The target is a VWFA domain-containing protein from Rhodococcus, and the sequence here may be just one domain of it. The modelled binding site lies mostly on helices, with a few loop residues alongside.

Target sequence: MVEFNKFDVEAAKTLPFYLVFDVSYSMSDVIDAVNGCLSELKDAIGNMPLLADIARVSVISFADSAQVEIPMGDISLASEIYQGHSLLQVRGGTSFSAAFRELKSAIERDIADLKLEGERKVFRPTAFFITDGEPLDRDWQQAFSELTTIKQYPLLYPFGFGDANESTLAAITYPQNRENGKKPAQYFTVKAGASPGAAIEKIAKVVIQSVVSFTQSATEGAPAVQIDTRGTEDVVETHYLDEM

The binder is a 125-residue nanobody with variable loops CDR1, CDR2 and CDR3, numbered sequentially rather than by an antibody scheme.

Starting design: QVQLVETGGGLVQPGGSLRLSCTASGFSIKDYIMNWVRQAPGKGLEWLSGITASGSSKYYADSVKGRFTISRDNAKNTLYLQMNSLQPDDTAVYFCAKIRLVLEGWKLGLEPDIWGQGTQVTVSS

The two are predicted to dock like this:
């Protein structure tokens, strides 16, 4: 009888990231820049096997409906992302409730699947939500509540393009309360005066830098999540929620 | 005082082998992913290999895959790199490191967090 020696091996770590892009018509002048930046993210992760092993990325688009464009996984292997491909294309409408419900459904499925990948420790997902900040649907508050009350709720970081509605961005930032000794929840805007393409390029750098930084921090345990805006502050403005 | 000290470098003929060692003091490597990087003359840092805290996963750059083997002994606070089939292009100073990846333009760059003085490896006939 062969007895297997069961070691207390620390499980591999997985960090889920969701990139949630508003592809409504108002985004039409930057959508090509967004598609270019997905190619850069794919290449950045692909050049470092550690990142490809730990970071799992999904891309969701929304307009009047939402859909998963890149399934949760190793984005360096995503065949949907290649030079010259316009993966994200503008569509009509702006339904935040469609986005939140698609994100909720994706999170519930994806976290379960990720836990089956060799008994991995799956960290709380992070969602980067990129929009002009103006939902056209009236049901978004209910959908937001549905998303934020699940066990696997995401850390949700909104990025508003142009003169996005800051009160809306603040309202969809999650969690809105912070533990002692941690920074308050954040949302981000793009300062006026930047060209549309340059603005989205800087947002994309923040997203990619944060994916890299979060992934590295996970190798050292579960450190506090902090969005990495280094080198983009001339264009990307950080806003902290007032908790009093 | 935090320190990493590399040993085991030297001169070797093409096709030869070397085993590098890296001993940490002032901190324990058991909690960190540890890495080997190298710097060839006149070049930037090149990441070669990484190993998870438990040793359960090992990662290699394409340039060394199949030739180099990373390992660790957490009880001795020591990291190893077994280098086989060495070629003149492997000539470099080799560092063990806890590194931080940074985005420079759209390319990943290496920023050493904790690193040693390095050990010279020279592959020459």
């Amino acid at each position: 009888m062969v007895e297997f020696n069961k070691f207390d091996v620390e499980a591999a770590k997985t960090l889920p990231f969701y990139l949630v892009f508003d592809v409504s018509y108002s985004m039409s002048d930057v959508i090509d820049a967004v598609n270019g930046c997905l190619s850069e993210l794919k290449d950045a992760i692909g050049n470092m096997p550690l990142l490809a092993d730990i970071a799992r990325v999904s891309v969701i688009s929304f307009a009047d409906s939402a859909q998963v464009e890149i399934p949760m996984g190793d984005i360096s292997l995503a065949s949907e992302i290649y030079q010259g491909h316009s993966l994200l294309q503008v569509r009509g409408g702006t339904s935040f409730s469609a986005a939140f419900r698609e994100l909720k459904s994706a999170i519930e499925r994806d976290i379960a699947d990720l836990k089956l990948e060799g008994e991995r420790k799956v960290f709380r997902p992070t969602a980067f939500f990129i929009t002009d900040g103006e939902p056209l649907d009236r049901d978004w508050q209910q959908a937001f509540s549905e998303l934020t009350t699940i066990k696997q709720y995401p850390l949700l970081y909104p990025f508003g393009f142009g003169d996005a509605n800051e009160s809306t961005l603040a309202a969809i930032t999650y969690p809105q309360n912070r533990e002692n000794g941690k920074k308050p929840a954040q949302y981000f805007t793009v300062k006026a005066g930047a060209s549309p393409g340059a603005a989205i390029e800087k947002i994309a750098k923040v997203v990619i830098q944060s994916v890299v930084s979060f992934t590295q921090s996970a190798t050292e345990g579960a450190p506090a999540v902090q969005i990495d805006t280094r080198g983009t502050e001339d264009v990307v403005e950080t806003h902290y929620l007032d908790e009093m | 005082q935090v320190q990493l000290v590399e040993t085991g470098g030297g001169l070797v003929q093409p096709g030869g082998s070397l085993r590098l060692s890296c001993t940490a003091s002032g901190f324990s490597i058991k909690d960190y992913i540890m890495n080997w990087v190298r710097q060839a003359p006149g070049k930037g840092l090149e990441w070669l290999s990484g190993i998870t805290a438990s040793g359960s996963s090992k990662y290699y750059a394409d340039s060394v895959k199949g030739r180099f083997t990373i390992s660790r002994d957490n009880a001795k606070n020591t990291l190893y790199l077994q280098m086989n089939s060495l070629q003149p292009d492997d000539t470099a100073v080799y560092f063990c490191a806890k590194i931080r990846l940074v985005l420079e333009g759209w390319k990943l760059g290496l920023e050493p967090d904790i690193w040693g003085q390095g050990t010279q490896v020279t592959v020459s006939s």

Every structure and binding outcome below is a computer prediction, not a measurement. Each variant is built from the best design so far and compared with it.

Q: The starting design cannot be placed reliably on the target, so the contacts of its CDR3 residue Arg100 are unknown. What does Arg100Gln do?

A: The modelled interface improves, and the mutation is carried forward. Gln100 hydrogen-bonds to target Gln216. A neutral amide, able both to donate and to accept hydrogen bonds, probably suits this partner better than a long, positively charged arginine.

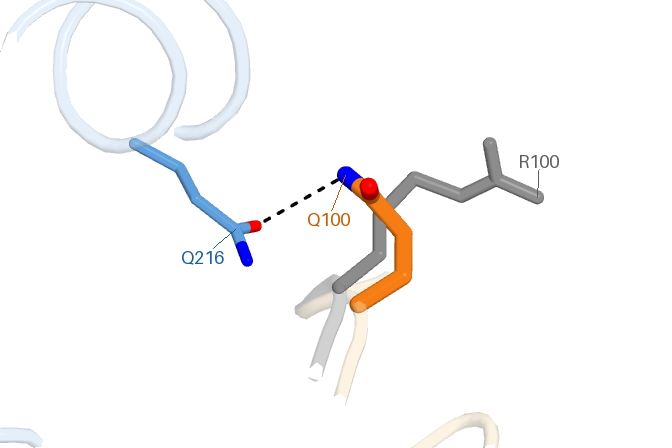
Arg100Gln beside target Gln216, with the old side chain in gray, the new one in orange and the target residue in blue. Dashes in these pictures mark polar contacts in a single prediction; only those that persist from model to model count as bonds in the text.

Q: Ser54 in CDR2 hydrogen-bonds to target Glu10. How does Ser54Glu fare?

A: It is predicted to be neutral, and Ser54 stays. Glu54 only grazes target Lys13, while binder Ile33 gains contact with target Glu220. These gains may offset the lost hydrogen bond.

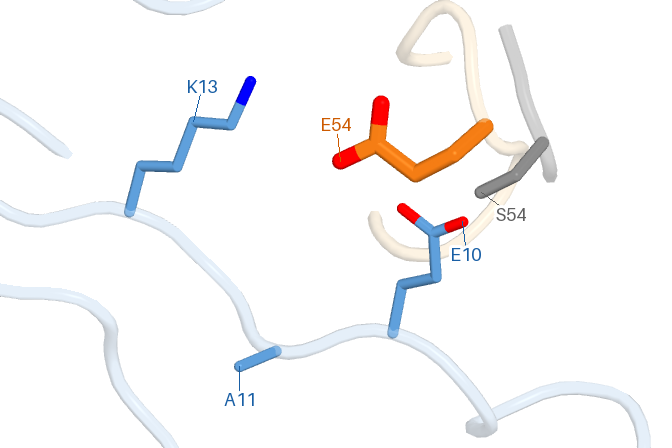
Ser54Glu with target Glu10, Ala11 and Lys13.

Q: Tyr32 in CDR1 has no consistent target contact. Leu101 in CDR3 rests against target Met48, Leu51, Val212 and Gln216, and its backbone hydrogen-bonds to Gln216. What follows from Tyr32Ser with Leu101Asp?

A: The modelled interface deteriorates sharply, and both mutations are dropped. The binder no longer has a reliable placement. Putting a charge into a largely hydrophobic patch is a likely cause, though Tyr32Ser may contribute.

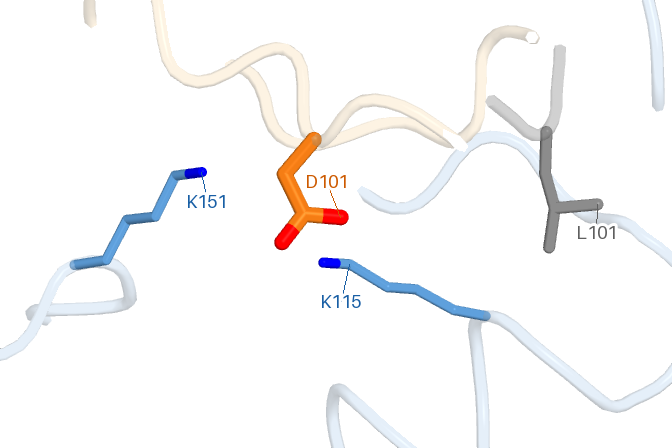
Leu101Asp with target Lys115 and Lys151, the old binder overlaid on the new pose.

Q: Binder Ser56 lightly brushes target Glu10, and binder Lys98 just reaches target Glu220. What happens with Ser56Asn and Lys98Asn together?

A: This variant is predicted to bind worse and is set aside. Its position on the target is uncertain. Removing a positive charge near Glu220 could matter, but the effects of the two mutations cannot be separated.

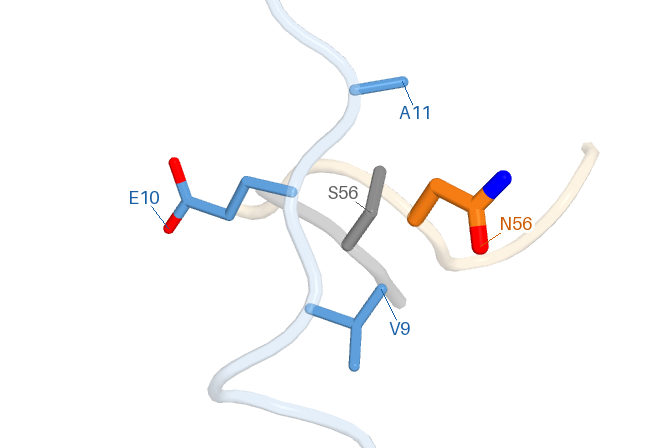
Ser56Asn with target Val9, Glu10 and Ala11.

Q: Ser57 in CDR2 makes no persistent contact with the target. What is the effect of Ser57Trp?

A: The mutation is predicted to be deleterious, so serine remains. No dependable arrangement of the complex emerges to explain why, although there may be too little room for an indole ring.

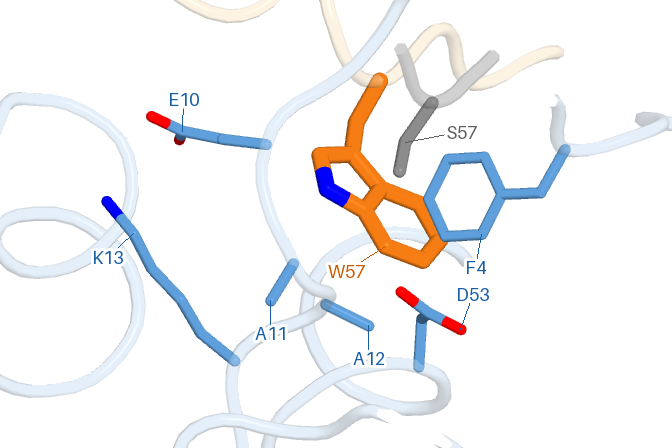
Ser57Trp with target residues including Phe4, Glu10, Lys13 and Asp53.

Q: Tyr59 in CDR2 lies against target Pro49, Leu50 and Asp53, and hydrogen-bonds to Asp53. How does Tyr59Trp compare?

A: The modelled interface deteriorates, and tyrosine is retained. The variant's binding geometry is uncertain. Tryptophan is still aromatic, but it is larger and lacks the hydroxyl, so it probably cannot reproduce tyrosine's combination of fit and hydrogen bonding.

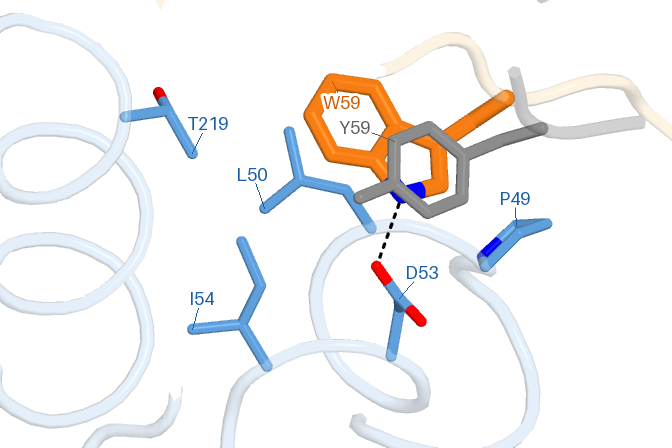
Tyr59Trp with target Pro49, Leu50, Asp53, Ile54 and Thr219.

Q: Binder Tyr32 has no regular partner on the target. What does Tyr32Asp do on its own?

A: Predicted binding is worse, and the mutation is not kept. With no trustworthy placement, contacts cannot explain the loss. Aspartate might repel nearby target Glu220, or the aromatic ring might help shape the binder's loops.

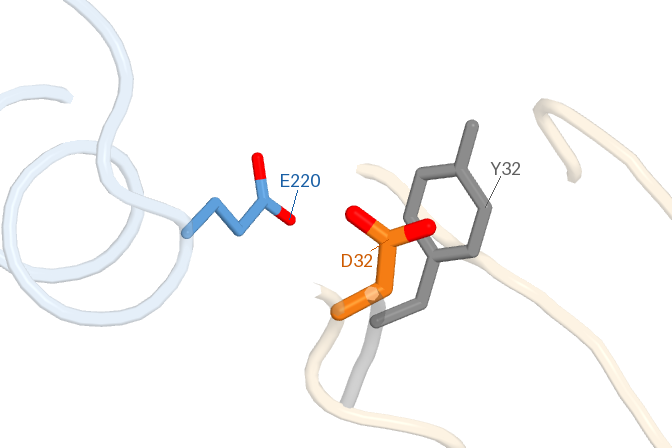
Tyr32Asp with target Glu220.

Q: Binder Ser54 hydrogen-bonds to target Glu10, and Leu108 in CDR3 contacts target Met48 and Val212. What comes of combining Ser54Gly and Leu108Val?

A: The variant is predicted to bind better and becomes the best design so far. Gly54 hydrogen-bonds to Glu10 through its backbone, and binder Ser56 gains a hydrogen bond to the backbone of Glu10. Val108 sits against target Ala44 and Leu51. Glycine may let CDR2 settle closer, and the shorter valine may fit its hydrophobic patch more neatly, but neither can be credited alone.

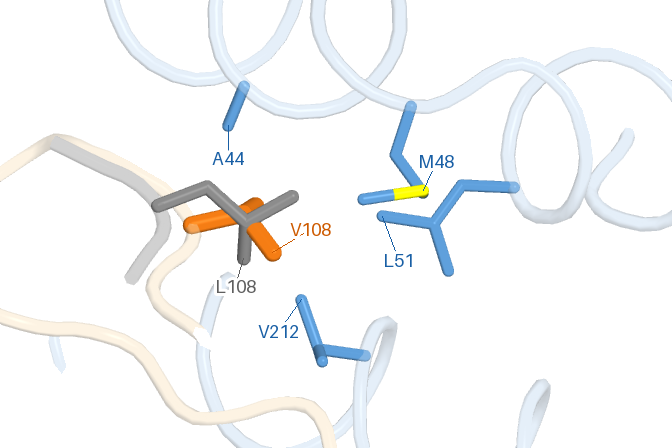
Leu108Val with target Ala44, Met48, Leu51 and Val212.

Q: Gly55 in CDR2 makes glancing contact with target Glu10. How does Gly55Ser turn out?

A: It is predicted to be deleterious, and glycine stays. Ser55 has no lasting target contact. So small a change in contacts explains little; the loop may need a backbone conformation that glycine adopts more easily.

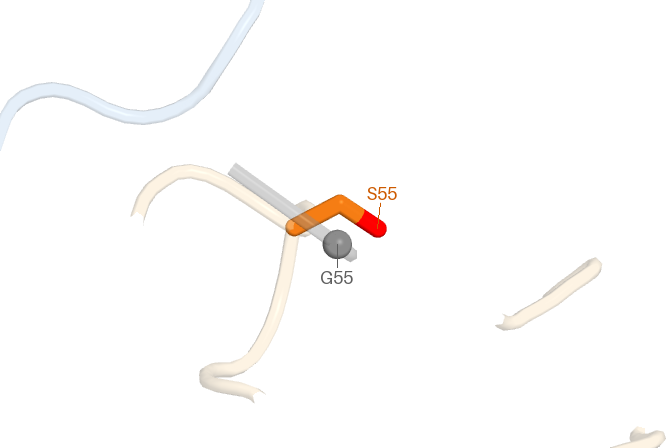
Gly55Ser, with no target residue close enough to be drawn.

Q: Leu103 in CDR3 nestles against target Ile208 and Gln209. What does Leu103Trp bring?

A: The modelled interface deteriorates greatly, so leucine is kept. The binder loses its well-defined placement, possibly because the bulky ring cannot fit against this helix without displacing CDR3.

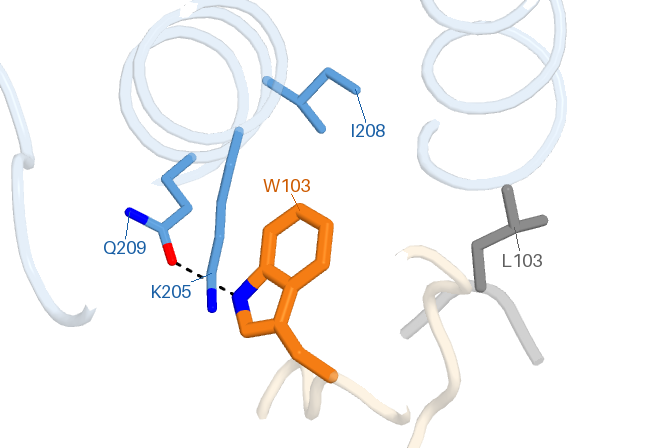
Leu103Trp with target Lys205, Ile208 and Gln209, the old binder overlaid on the new pose.

Q: Binder Tyr59 contacts target Pro49, Leu50 and Asp53, with a hydrogen bond to Asp53. What about Tyr59Ile?

A: The variant is predicted to bind far worse and is discarded. It has no convincing position on the target. Isoleucine offers neither a flat ring nor a hydroxyl, which suggests that hydrophobicity alone is not enough here.

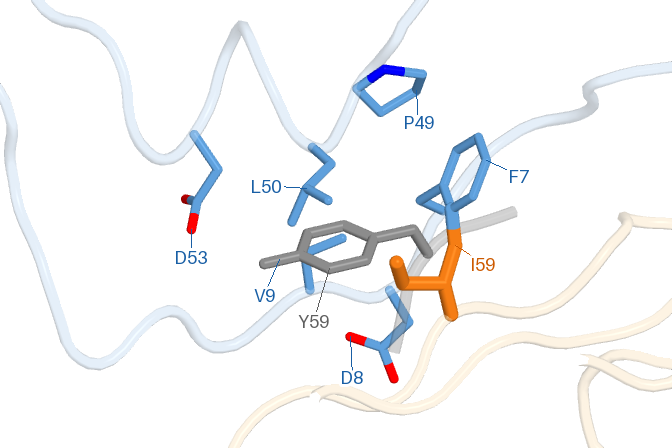
Tyr59Ile with target residues including Pro49, Leu50 and Asp53.

Q: Trp106 in CDR3 spans target Glu40, Glu201, Ala204, Lys205 and Ile208. What is the result of Trp106Leu?

A: The mutation is predicted to be strongly deleterious and is not adopted. Leu106 reaches only Glu40 and Lys205, although binder Val108 and Leu110 gain contact with target Met48. The broad indole probably bridges the helices in a way leucine cannot, covering the nonpolar stems of charged side chains as well as hydrophobic residues.

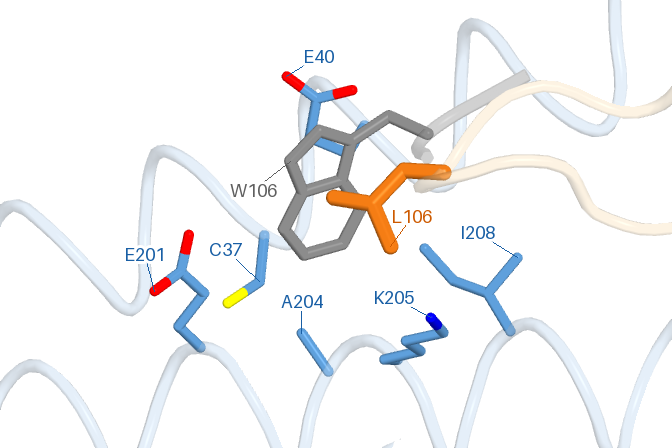
Trp106Leu with target Cys37, Glu40, Glu201, Ala204, Lys205 and Ile208.

Q: Binder Leu101 now touches target Met48, Leu51 and Gln216, and its backbone hydrogen-bonds to Gln216. How does the design respond to Leu101Pro?

A: Its modelled interface deteriorates severely, and Leu101 remains. The variant cannot be positioned with confidence. Proline lacks a backbone NH and restricts the chain's shape, so it could disrupt both the hydrogen bond and the packing around it.

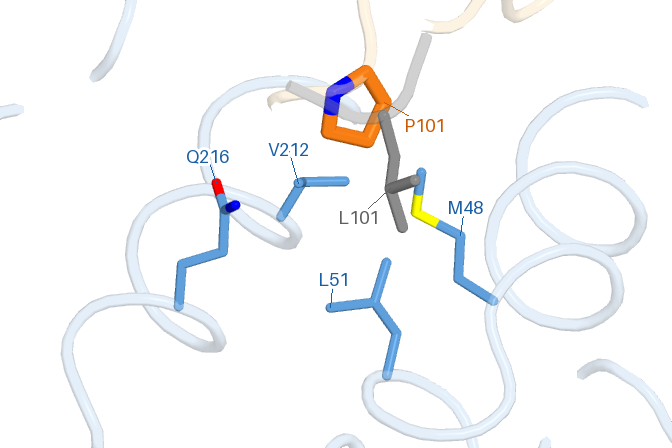
Leu101Pro with target Met48, Leu51, Val212 and Gln216, the old binder overlaid on the new pose.

Q: Ile33 in CDR1 leans on target Leu50. What happens with Ile33Trp?

A: The mutation is predicted to be beneficial and joins the best design so far. Trp33 keeps the Leu50 contact, lies against target Glu220 and forms a backbone hydrogen bond to it. Binder Thr52 gains contact with target Thr219 and binder Val108 with target Met48, while Leu101 and Val108 both lose target Leu51. The larger ring appears to link two parts of the site, outweighing those losses.

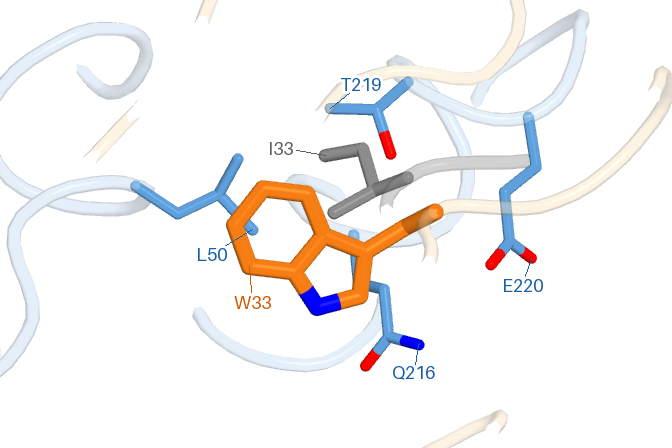
Ile33Trp with target Leu50, Gln216, Thr219 and Glu220.

Q: Binder Tyr59 still contacts target Pro49 and Leu50 and hydrogen-bonds to Asp53. Binder Leu101 touches target Met48 and makes a backbone hydrogen bond to Gln216. What do Tyr59Leu and Leu101Asp do together?

A: Predicted binding is far worse, and neither is kept. No reliable complex emerges. Losing the tyrosine's ring and hydroxyl could be responsible, as could placing a charge beside Met48; this variant does not distinguish them.

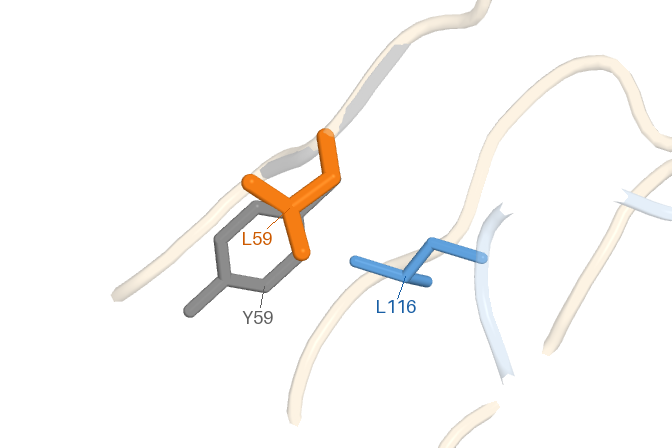
Tyr59Leu with target Leu116, the old binder overlaid on the new pose.

Q: Binder Tyr32 now skims target Glu220, and binder Leu103 meets target Lys205, Ile208 and Gln209. How does Tyr32Phe with Leu103Ile fare?

A: The modelled interface deteriorates steeply, and the pair is rejected. Although both mutations are conservative, the binder's placement becomes uncertain. Isoleucine branches closer to the backbone and may fit the helix poorly, but the missing tyrosine hydroxyl could also matter.

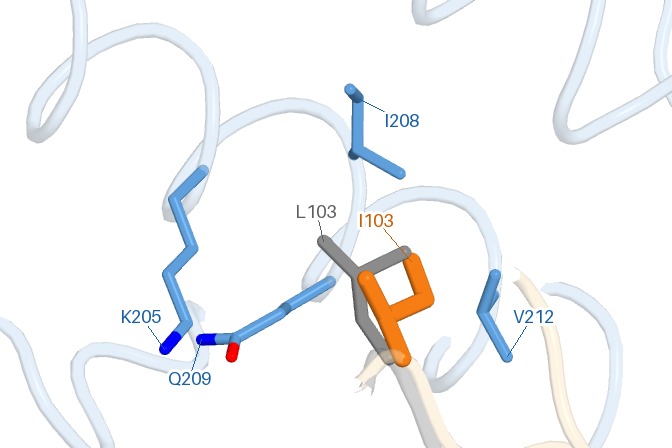
Leu103Ile with target Lys205, Ile208, Gln209 and Val212.

Q: With Trp33 in the binder, Trp106 still covers target Glu40, Glu201, Ala204, Lys205 and Ile208. What does Trp106Leu do in this setting?

A: The variant is predicted to bind worse, though the drop is smaller than before, and Trp106 stays. Leu106 again retains only Glu40 and Lys205. Binder Leu101 gains contact with target Val212, apparently too little to replace the surface the indole covers.

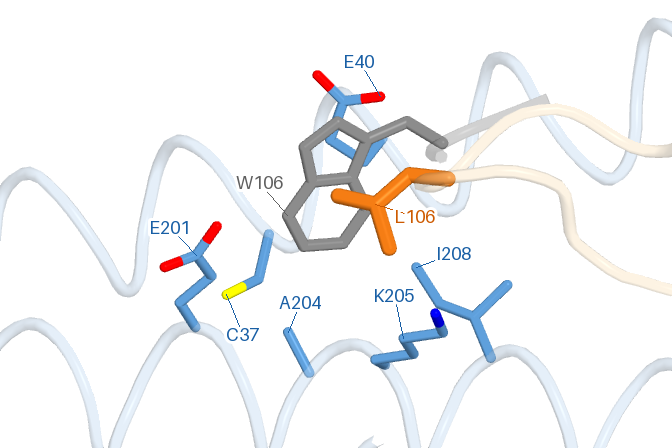
Trp106Leu among target Cys37, Glu40, Glu201, Ala204, Lys205 and Ile208.

The best design overall carries Ile33Trp, Ser54Gly, Arg100Gln and Leu108Val. It is predicted to bind far better than the starting design, and its interface is modelled with confidence.

Final design: QVQLVETGGGLVQPGGSLRLSCTASGFSIKDYWMNWVRQAPGKGLEWLSGITAGGSSKYYADSVKGRFTISRDNAKNTLYLQMNSLQPDDTAVYFCAKIQLVLEGWKVGLEPDIWGQGTQVTVSS

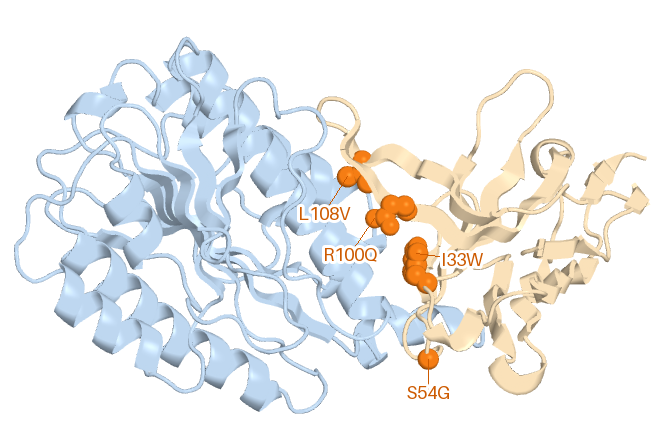
The whole final complex, with the target in pale blue, the binder in pale orange and the side chains that differ from the start as orange spheres.

Against this target, the predictions favor a CDR3 that combines hydrogen bonds to target Gln216 with closely fitted hydrophobic side chains. The bonds come from neutral Gln100 and the backbones of Ile99 and Leu101. The packing comes from Leu101 at target Met48, Leu103 along the helix bearing target Ile208, a broad Trp106 between target Glu40 and that helix, and Val108 at target Ala44 and Met48.

Elsewhere on the binder, they favor a large aromatic residue at position 33, reaching target Leu50 and Glu220, and tyrosine at 59, covering target Pro49 and Leu50 while hydrogen-bonding to Asp53. Framework Trp47 and CDR2 Thr52 add contacts with target Pro49 and Thr219, respectively. Binder Gly54 and Val108 are supported only as a pair.

The predictions disfavor arginine at binder position 100, proline at 101, tryptophan at 57 or 103, serine at 55, aspartate at 32 and probably at 101, and leucine at 106. Every variant that replaces Tyr59 also fares worse. Added bulk is favored only where there seems to be room for it, as at position 33.